User: The target is the single-stranded-DNA-specific exonuclease C-terminal domain-containing protein from Staphylococcus, possibly just one domain of it.
Target sequence: DIDYGDTIDQSYDKYVFRDLPPSIQAIKTTLKTVDVSQIYLVLNHERSIYFEGMPKMETFKKCFKALATKKETDLAKEGMQLCQFLNIQPSMLKFILKVFLDLEFIKDENGIIKMNSVSTKREIESSKYYQGRLDRIEVEKVLLYDDFANLKKWIKTELVDK
Starting binder sequence: MERDFVVIRNSGRKVEDPNGKTYDVFEFLFVNDERGSHSVYRYIDLDEDGKVDIDDLVEVLLELSGITDEEEKEEFRRVQKEVLEEVLAEQQ

In silico complex, binder last:
């Protein structure tokens, strides 16, 4: 029997990571939790964000200013124009909006983005989505984009007997 | 150390034969603290639908496992094929 997401098959003494883990810490936490002798990492480059990276702080600020100027933004009608203005892909705009939603700078009412009255000044970097993206970029670097010799060394130093 | 780590990584490299058929270059890494570590590179062709040939992946894993008993080999193949088919389908 196979669990969805992080697969554990303890009847066969194996654990298989089916997707890239969300962070290095997630890998280590899983390894402390499972009691198996074989760990499989099945990796591919699909849904990679590594080369897209983290948007510059300037891009976050430009997006916020654009939204604040309009008070209300209908993403279905105006989303592509906003992407063009910011020189980003729709997936990146989605990420930026998730950060703003998490920080309560905006709210999303059925695709209509509205500005909140912000009572506290919160840093962009404090968002769990921002931090999660940094974690994902690090995992992709280590597991997907470092050469194989570095990956071998990393596994030995960071995962073996830890 | 009580664990073996097996990494199956699509290297991101592709090769194309003169007829336009594309092959993915896969890397297999086996790490065991007590027995050392080694890596193996294999060209994995695509099946008729342009998808990774899972049977090839399973055979590489079986080779690395060191299993000699034929009944254990067949059970290994069955289990690994089921896992990889599900994982790779989710990744597409």
């Amino acid at each position: 029997d196979i669990d969805y997401g992080d697969t554990i098959d303890q009847s066969y003494d194996k654990y298989v990571f089916r997707d890239l883990p969300p962070s290095i810490q997630a890998i280590k936490t899983t390894l402390k939790t499972v009691d198996v002798s074989q760990i499989y990492l099945v990796l591919n480059h699909e849904r990679s964000i590594y080369f897209e990276g983290m948007p510059k702080m300037e891009t976050f600020k430009k997006c916020f200013k654009a939204l604040a100027t309009k008070k209300e933004t209908d993403l279905a009608k105006e989303g592509m124009q906003l992407c063009q203005f910011l020189n980003i892909q729709p997936s990146m705009l989605k990420f930026i909006l998730k950060v703003f939603l998490d920080l309560e700078f905006i709210k999303d009412e059925n695709g209509i983005i509205k500005m909140n009255s912000v009572s506290t000044k919160r840093e962009i970097e404090s968002s769990k989505y921002y931090q999660g993206r940094l974690d994902r970029i690090e995992v992709e670097k280590v597991l997907l984009y470092d050469d194989f010799a570095n990956l071998k060394k990393w596994i030995k130093t960071e995962l073996v007997d830890k | 150390m009580e664990r073996d780590f097996v990494v199956i990584r699509n290297s991101g490299r592709k090769v194309e034969d003169p007829n336009g058929k594309t092959y993915d270059v896969f890397e297999f890494l086996f790490v065991n603290d007590e027995r050392g570590s080694h890596s193996v590179y294999r060209y994995i062709d695509l099946d008729e639908d342009g998808k990774v040939d899972i049977d090839d992946l399973v055979e590489v894993l079986l080779e690395l496992s060191g299993i000699t008993d034929e009944e254990e080999k067949e059970e290994f193949r069955r289990v690994q094929k089921e896992v990889l088919e599900e994982v790779l389908a989710e990744q597409q």
All structures and binding results discussed here are computed; none has been measured. Describe the binding consequence of the Phe5Lys variant.

Model: Decline, and a large one by prediction, so the starting design remains the parent. Phe5 lies on the binder's first strand, where its ring packs against the target's Leu31, Ile39, Ile155, Leu159 and Val160. With Lys5 the model no longer settles on a dependable bound arrangement, so there are no new contacts to read. The likely reason is that a charged side chain is poorly suited to a pocket lined by nonpolar residues.

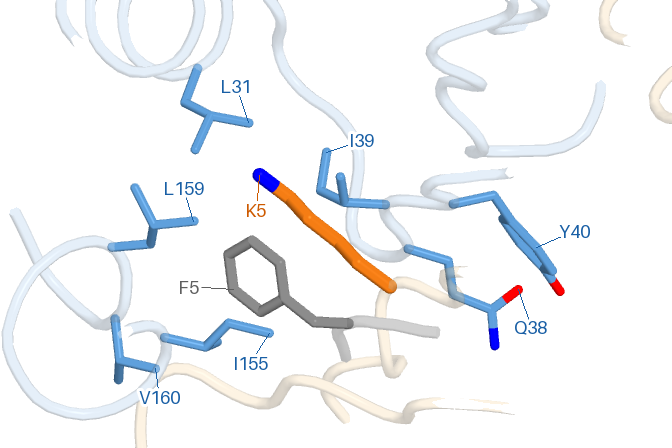
Phe5Lys, with the variant laid onto the earlier design's pose: old side chain gray, new one orange, and target residues including Leu31, Ile39, Ile155, Leu159 and Val160 blue. Throughout, dashed lines are the polar contacts of just the one model drawn; the text follows the consensus of the predictions, so the two can differ.

User: Does Val31Phe, on the binder's third strand, reduce its affinity for the target?

Model: No, affinity is predicted to increase, and Phe31 is carried into the new parent. Val31 packs on the target's Ile155 and Lys156. Phe31 keeps both and also reaches Lys152, probably because its larger nonpolar surface covers more of this helix. There are changes nearby too: the binder's Asp33 gains a salt bridge with the target's Lys156, though it also sits near the like-charged Asp161, and the binder's Leu29 loses its contact with Lys152.

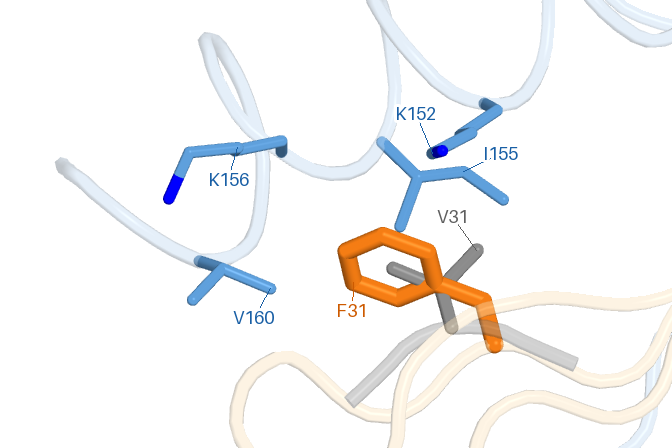
Val31Phe beside target residues Lys152, Ile155, Lys156 and Val160.

User: Might the Leu29Lys variant, two residues earlier on that strand, be expected to bind the target more poorly?

Model: Yes, much poorer binding is expected, and the parent stays as it is. Leu29 packs on the target's Phe148 and Leu151. Once Lys29 replaces it, the prediction gives no trustworthy placement of the binder, so the new side chain's contacts can't be described. The inference is that a positive charge fits badly against these two nonpolar side chains, and the target's own Lys152 close by would not welcome it either.

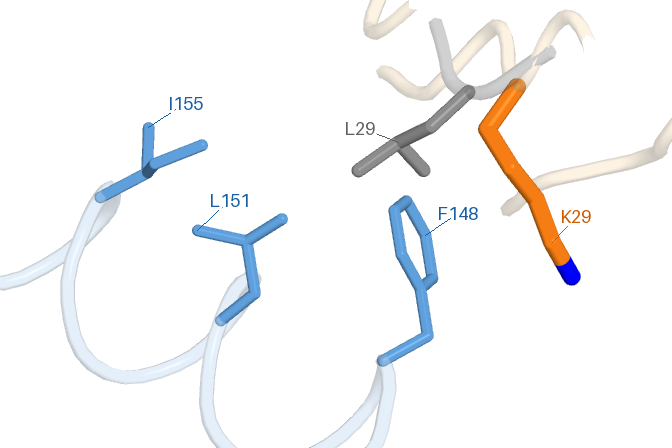
Leu29Lys beside target residues Phe148, Leu151 and Ile155.

User: Is binding gained or reduced with Arg3Met, in the loop before the first strand?

Model: Reduced, according to the prediction, and the substitution is not kept. Arg3's side chain hydrogen-bonds to the target's backbone at Leu31, Val34 and Val36, and it also packs on Ser37. Met3 has none of these contacts and packs on Ile39 instead. Met cannot make the hydrogen bonds that Arg makes, and one nonpolar contact probably doesn't repay their loss.

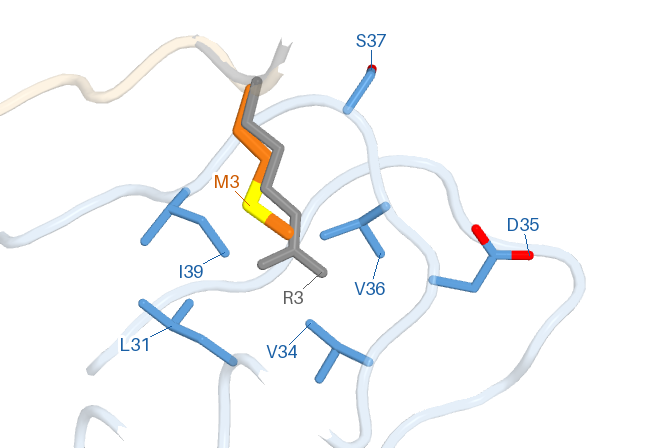
Arg3Met beside target residues Leu31, Val34, Asp35, Val36, Ser37 and Ile39.

User: Describe the binding consequence of the Asn10Arg variant, at the far end of the first strand.

Model: None, or close to it, in the predicted ranking; the parent is retained. Asn10 pairs backbone to backbone with the target's Leu43, its backbone also hydrogen-bonds to His45, and its side chain packs on Asn44. Arg10 keeps all of that. Since the main links here run through the binder's backbone, the identity of the side chain probably matters little. Small added contacts from the binder's Ile8 to Val42 and Leu29 to Lys152 bring no clear predicted benefit.

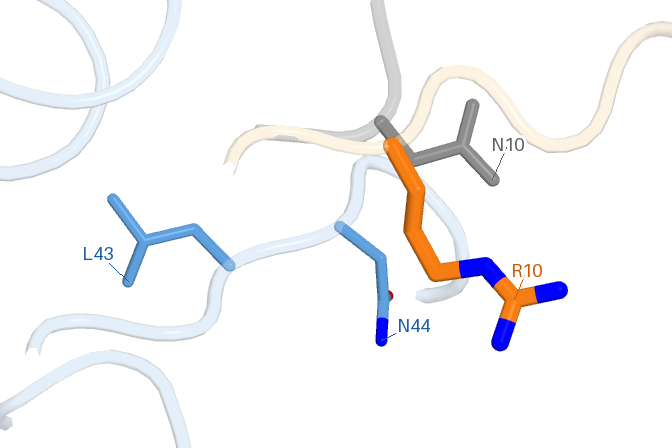
Asn10Arg beside target residues Leu43 and Asn44.

User: Does Val6Ile, in the middle of the first strand, reduce the binder's affinity for the target?

Model: No, the predicted affinity goes up, and Ile6 joins Phe31 in the parent. Val6 packs on the target's Tyr40 while its backbone pairs with Ile39 and Leu41. Ile6 preserves that pairing and the Tyr40 contact, and adds packing on Gln38. The extra carbon probably provides the added reach without disturbing the strand.

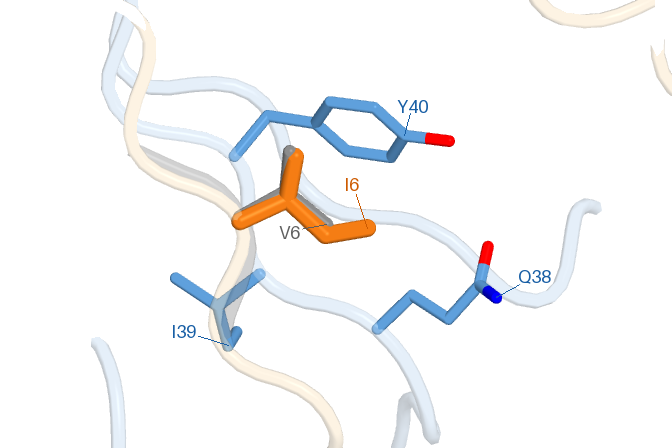
Val6Ile beside target residues Gln38, Ile39 and Tyr40.

User: With Ile6 in place, might the Arg3Met variant be expected to bind the target more poorly?

Model: Yes, poorer binding is predicted in this background as well, and Arg3 stays. The exchange is the same as before: the side chain's hydrogen bonds to the target's backbone at Leu31, Val34 and Val36 disappear, along with packing on Ser37, and Met3 gains only Ile39. Ile6 evidently doesn't make up for what Arg3 supplies in the model.

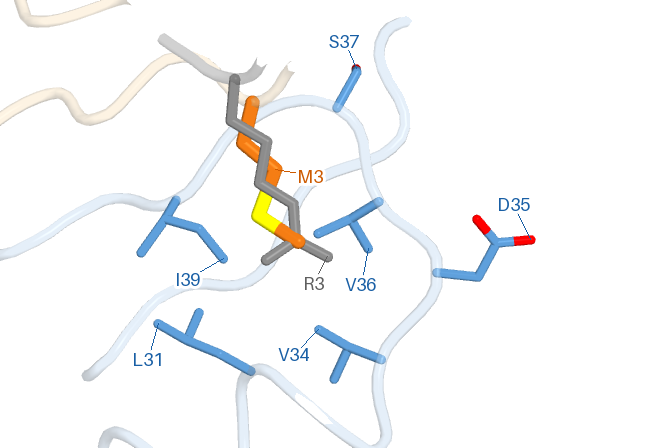
Arg3Met in the parent carrying Ile6, beside target residues Leu31, Val34, Asp35, Val36, Ser37 and Ile39.

User: Is binding gained or reduced with Asp4Glu, at the start of the first strand?

Model: Reduced, by prediction, so Asp4 remains in the parent. Asp4 pairs through its backbone with the target's Ser37 and Ile39, and it both hydrogen-bonds to and packs on Gln38. Glu4 keeps the hydrogen bonds but loses the packing. Elsewhere, the binder's Ile6 also loses Gln38 and its Val7 loses Phe148, while Phe31 gains Val160. The longer acidic side chain probably sits less snugly beside Gln38.

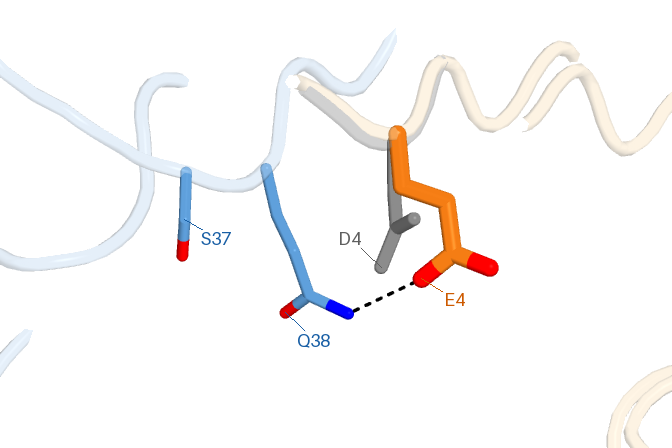
Asp4Glu beside target residues Ser37 and Gln38.

User: Position 29 again, this time with an aromatic residue. Describe the binding consequence of the Leu29Phe variant.

Model: None of note; it is predicted to bind about as well as the parent, which is left unchanged. In this background Leu29 packs on the target's Phe148, Leu151 and Lys152. Phe29 keeps Phe148 and Lys152 but gives up Leu151. The binder's Val79 gains Tyr12 and its Gln80 gains a hydrogen bond to Gln38, while Val7 loses Phe148. These gains and losses may roughly cancel. The site seems to accept either nonpolar side chain, in contrast to Lys.

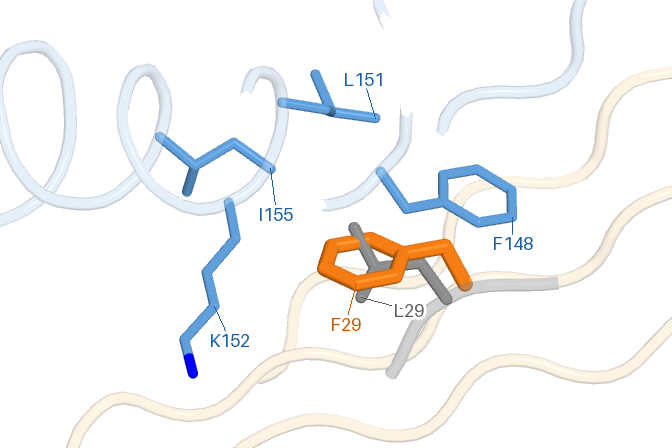
Leu29Phe beside target residues Phe148, Leu151, Lys152 and Ile155.

User: Does Asp4Asn reduce the binder's affinity for the target?

Model: No, affinity is predicted to rise, and Asn4 enters the parent alongside Ile6 and Phe31. Position 4 itself looks the same before and after: backbone pairing with the target's Ser37 and Ile39, plus a hydrogen bond to Gln38 and packing on it. The visible gain is at the binder's Met1, which now packs on Asp35, Val36 and Ser37. Some contacts are lost, from Val7 to Phe148, Ser37 to Lys152 and Gln80 to Tyr40. Removing a negative charge near the target's Asp35 may help, but the contacts alone don't settle it.

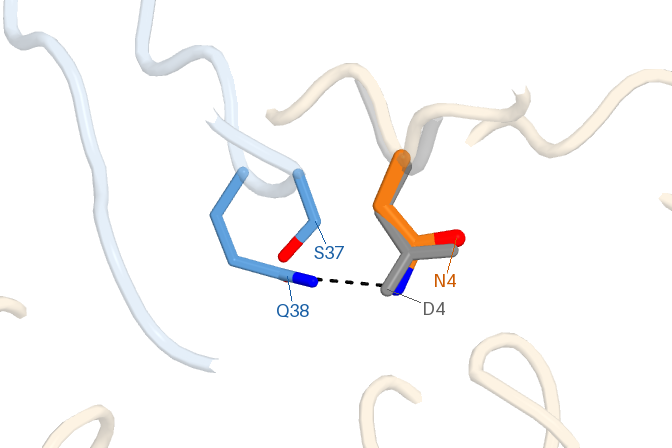
Asp4Asn beside target residues Ser37 and Gln38.

User: Might the Met1Lys variant, at the binder's first residue, be expected to bind the target more poorly?

Model: Yes, far poorer binding is expected, and Met1 is kept. On paper Lys1 looks attractive, since it forms salt bridges with the target's Asp13 and Asp35 and still packs on Val36 and Ser37. Yet the neighboring Arg3 loses its hydrogen bonds to the backbone of Val34 and Val36, and Ile6 loses Gln38. The new charge pairs probably cost more in disturbed neighbors than they return.

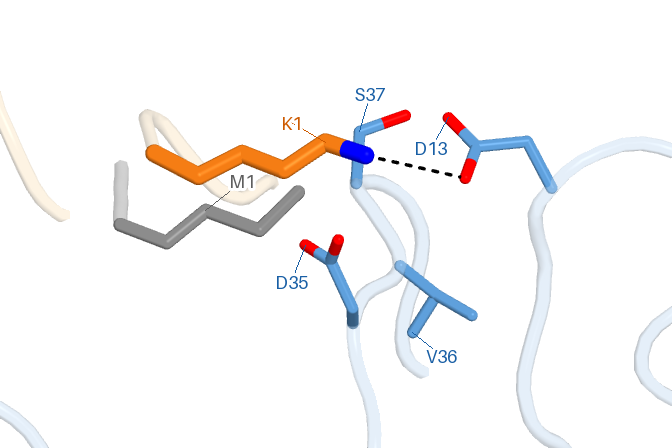
Met1Lys beside target residues Asp13, Asp35, Val36 and Ser37.

User: Is binding gained or reduced with Arg3Met now that Asn4 is in the parent?

Model: Reduced, and this time the predicted drop is large; Arg3 stays. Met3 again lacks the hydrogen bonds to the target's backbone at Leu31, Val34 and Val36, and it keeps only the packing on Ile39. The damage also spreads: Met1 loses Asp35 and Val36, and Asn4 loses its hydrogen bond to Gln38. New contacts from the binder's Ser37 and Ser39 to Lys152, and from Val87 to Val16, don't offset this in the prediction. Arg3 probably helps to hold the whole segment against the target's loop.

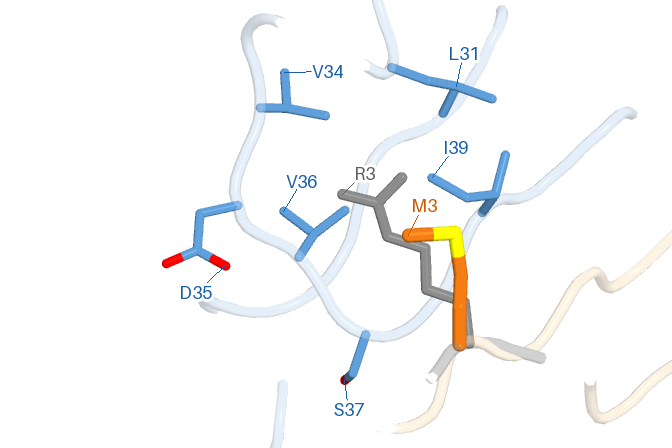
Arg3Met in the parent carrying Asn4, beside target residues Leu31, Val34, Asp35, Val36, Ser37 and Ile39.

User: Describe the binding consequence of the Phe5Tyr variant.

Model: Decline, by prediction, though a smaller one than with Lys, and Phe5 is retained. Tyr5 still packs on the target's Ile39, Ile155, Leu159 and Val160, but it loses Leu31. Nearby, Met1 loses Ser37, while Asn4 and Ile6 lose their contacts with Gln38; Val7 gains Phe148 and Gln80 gains Tyr40. Tyr keeps the aromatic ring but adds a polar hydroxyl, which is probably unwelcome in so nonpolar a pocket.

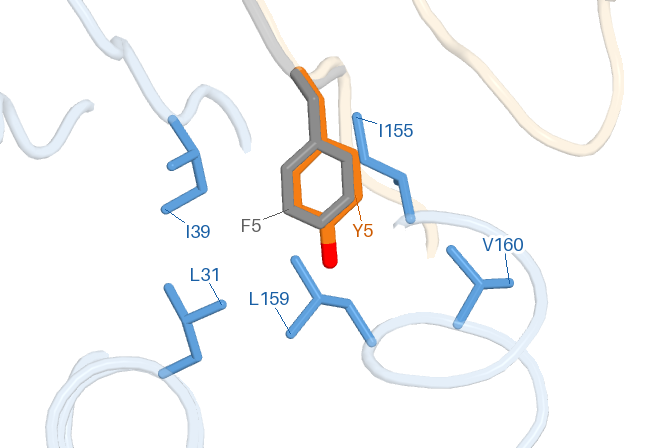
Phe5Tyr beside target residues Leu31, Ile39, Ile155, Leu159 and Val160.

User: Gln is polar, unlike Met. Does Arg3Gln reduce the binder's affinity for the target?

Model: Yes, affinity is predicted to decrease, and the parent is unchanged. Gln3 holds on to one hydrogen bond, to the backbone of the target's Val36, but loses those to Leu31 and Val34 and the packing on Ser37 and Ile39. The binder's Ile6, Phe76 and Leu84 also lose contacts with Gln38 or Tyr40, against one gain, from Gln80 to Tyr40. Polarity alone doesn't seem to be enough; the shorter, uncharged side chain probably can't cover all that Arg does.

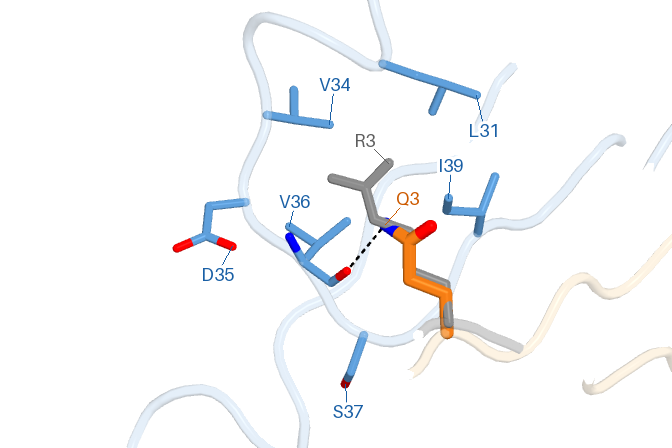
Arg3Gln beside target residues Leu31, Val34, Asp35, Val36, Ser37 and Ile39.

User: Might the Glu86Tyr variant, on the binder's second helix, be expected to bind the target more poorly?

Model: Yes, poorer binding is predicted, and Glu86 stays. In the parent, Glu86 has only a light touch on the target's Tyr4 and Arg18. Tyr86 actually packs on Arg18, so the local contacts don't explain the result. Losses appear farther off, where Asn4 and Ile6 give up their contacts with Gln38, despite small gains by Arg9, Tyr41 and Gln80. Losing a negative charge near Arg18 may contribute, but that is uncertain.

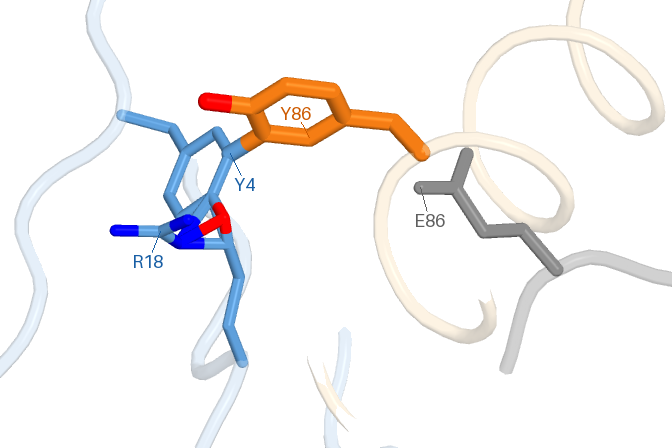
Glu86Tyr, with the old binder laid onto the new pose, beside target residues Tyr4 and Arg18.

User: Is binding gained or reduced with Leu84Ala, also on the second helix?

Model: Reduced, and by a wide margin in the prediction, so Leu84 is kept. Leu84 packs on the target's Tyr40, whereas Ala84 has no lasting contact with the target. Asn4 and Ile6 lose contacts with Gln38, and Asp33 loses its salt bridge with Lys156; the binder's Ser37 and Val87 gain minor packing. Ala is probably just too small to fill the space beside Tyr40.

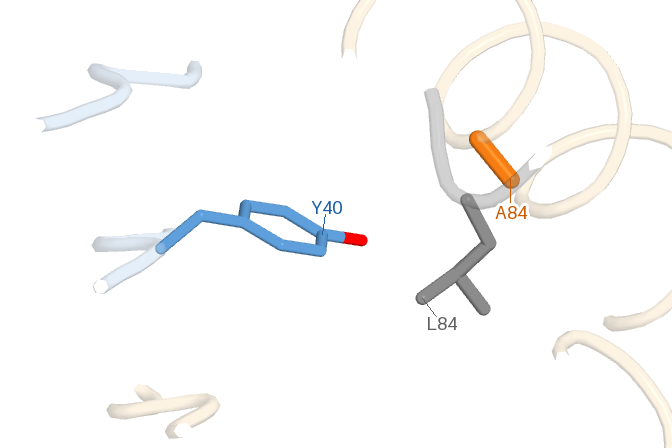
Leu84Ala beside target residue Tyr40.

User: Describe the binding consequence of the Arg3Phe variant.

Model: Decline, and a steep one by prediction; Arg3 remains. Phe3 packs on the target's Ile39 but makes none of the hydrogen bonds to the backbone of Leu31, Val34 and Val36. Met1 also loses all its packing on Asp35, Val36 and Ser37. Contacts gained by Phe31, Gln80 and Val87 don't compensate in the model. As with Met, a nonpolar side chain probably leaves the loop's polar backbone unsatisfied.

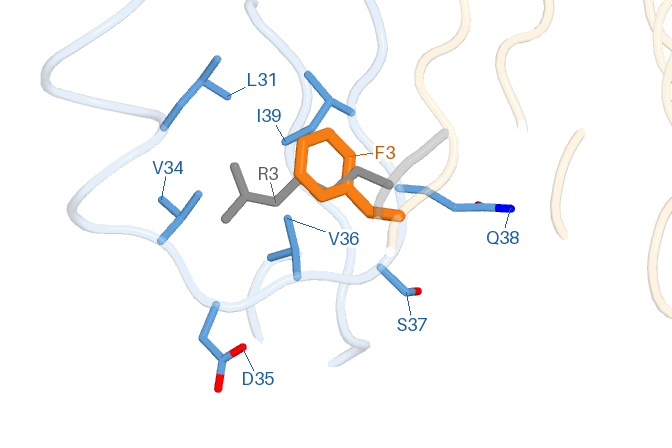
Arg3Phe beside target residues Leu31, Val34, Asp35, Val36, Ser37, Gln38 and Ile39.

User: Does Phe76Pro, on the second helix, reduce the binder's affinity for the target?

Model: Yes, affinity is predicted to fall sharply, and the substitution is not carried forward. Phe76 packs on the target's Tyr12 and Gln38; Pro76 keeps only Tyr12. Ile6 and Gln80 lose Gln38 as well, and Ile67 loses Tyr12. Proline generally disfavors the interior of a helix, so the harm probably comes from a disturbed helix as well as a missing ring.

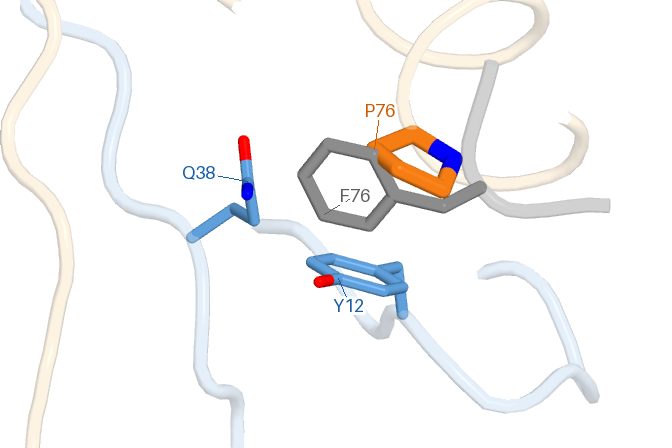
Phe76Pro beside target residues Tyr12 and Gln38.

User: Which design comes out best overall?

Model: The parent carrying Asp4Asn/Val6Ile/Val31Phe, which is predicted to bind far better than the starting design.
Final binder sequence: MERNFIVIRNSGRKVEDPNGKTYDVFEFLFFNDERGSHSVYRYIDLDEDGKVDIDDLVEVLLELSGITDEEEKEEFRRVQKEVLEEVLAEQQ

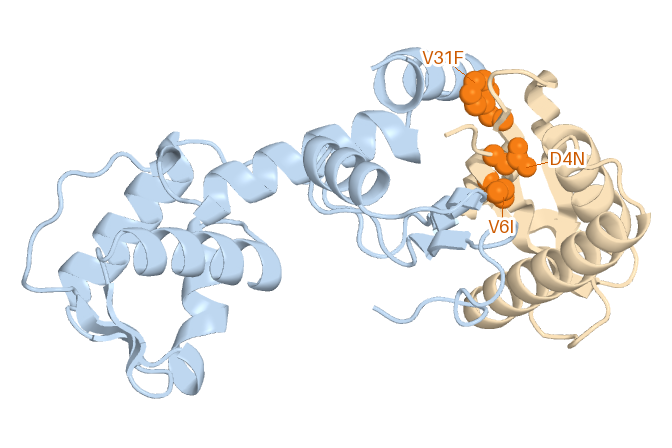
The whole final complex, with the target pale blue, the binder pale orange, and the side chains that differ from the start shown as orange spheres.

User: What does this target want from a binder?

Model: The predictions favor a first strand that pairs with the target's exposed strand from Ser37 to Leu43, flanked by side chains chosen for their surroundings. Position 3 needs Arg: Met, Gln and Phe are all predicted to be worse, and none keeps the full set of hydrogen bonds to the loop's backbone. Met1 beside it should stay nonpolar, since Lys fares far worse despite its salt bridges. At position 4, Asn is favored over Asp, and Asp over Glu, though the reason for Asn's advantage is unclear.

Position 5 wants Phe in its nonpolar pocket; Tyr's hydroxyl is costly and Lys's charge far more so. Position 6 favors Ile over Val. Position 10 tolerates Asn or Arg, as its backbone does most of the work.

Against the target helix holding Phe148, Leu151, Lys152 and Ile155, position 31 favors Phe over Val, and position 29 accepts Leu or Phe but not Lys. On the binder's second helix, Leu84 should keep its bulk against Tyr40, Phe76 should not become Pro, and Glu86 is favored over Tyr for reasons the contacts leave open.

The things to avoid, then, are charge in the nonpolar pockets, lost bulk beside Tyr40, a broken helix, and any new contact that costs Arg3 its grip.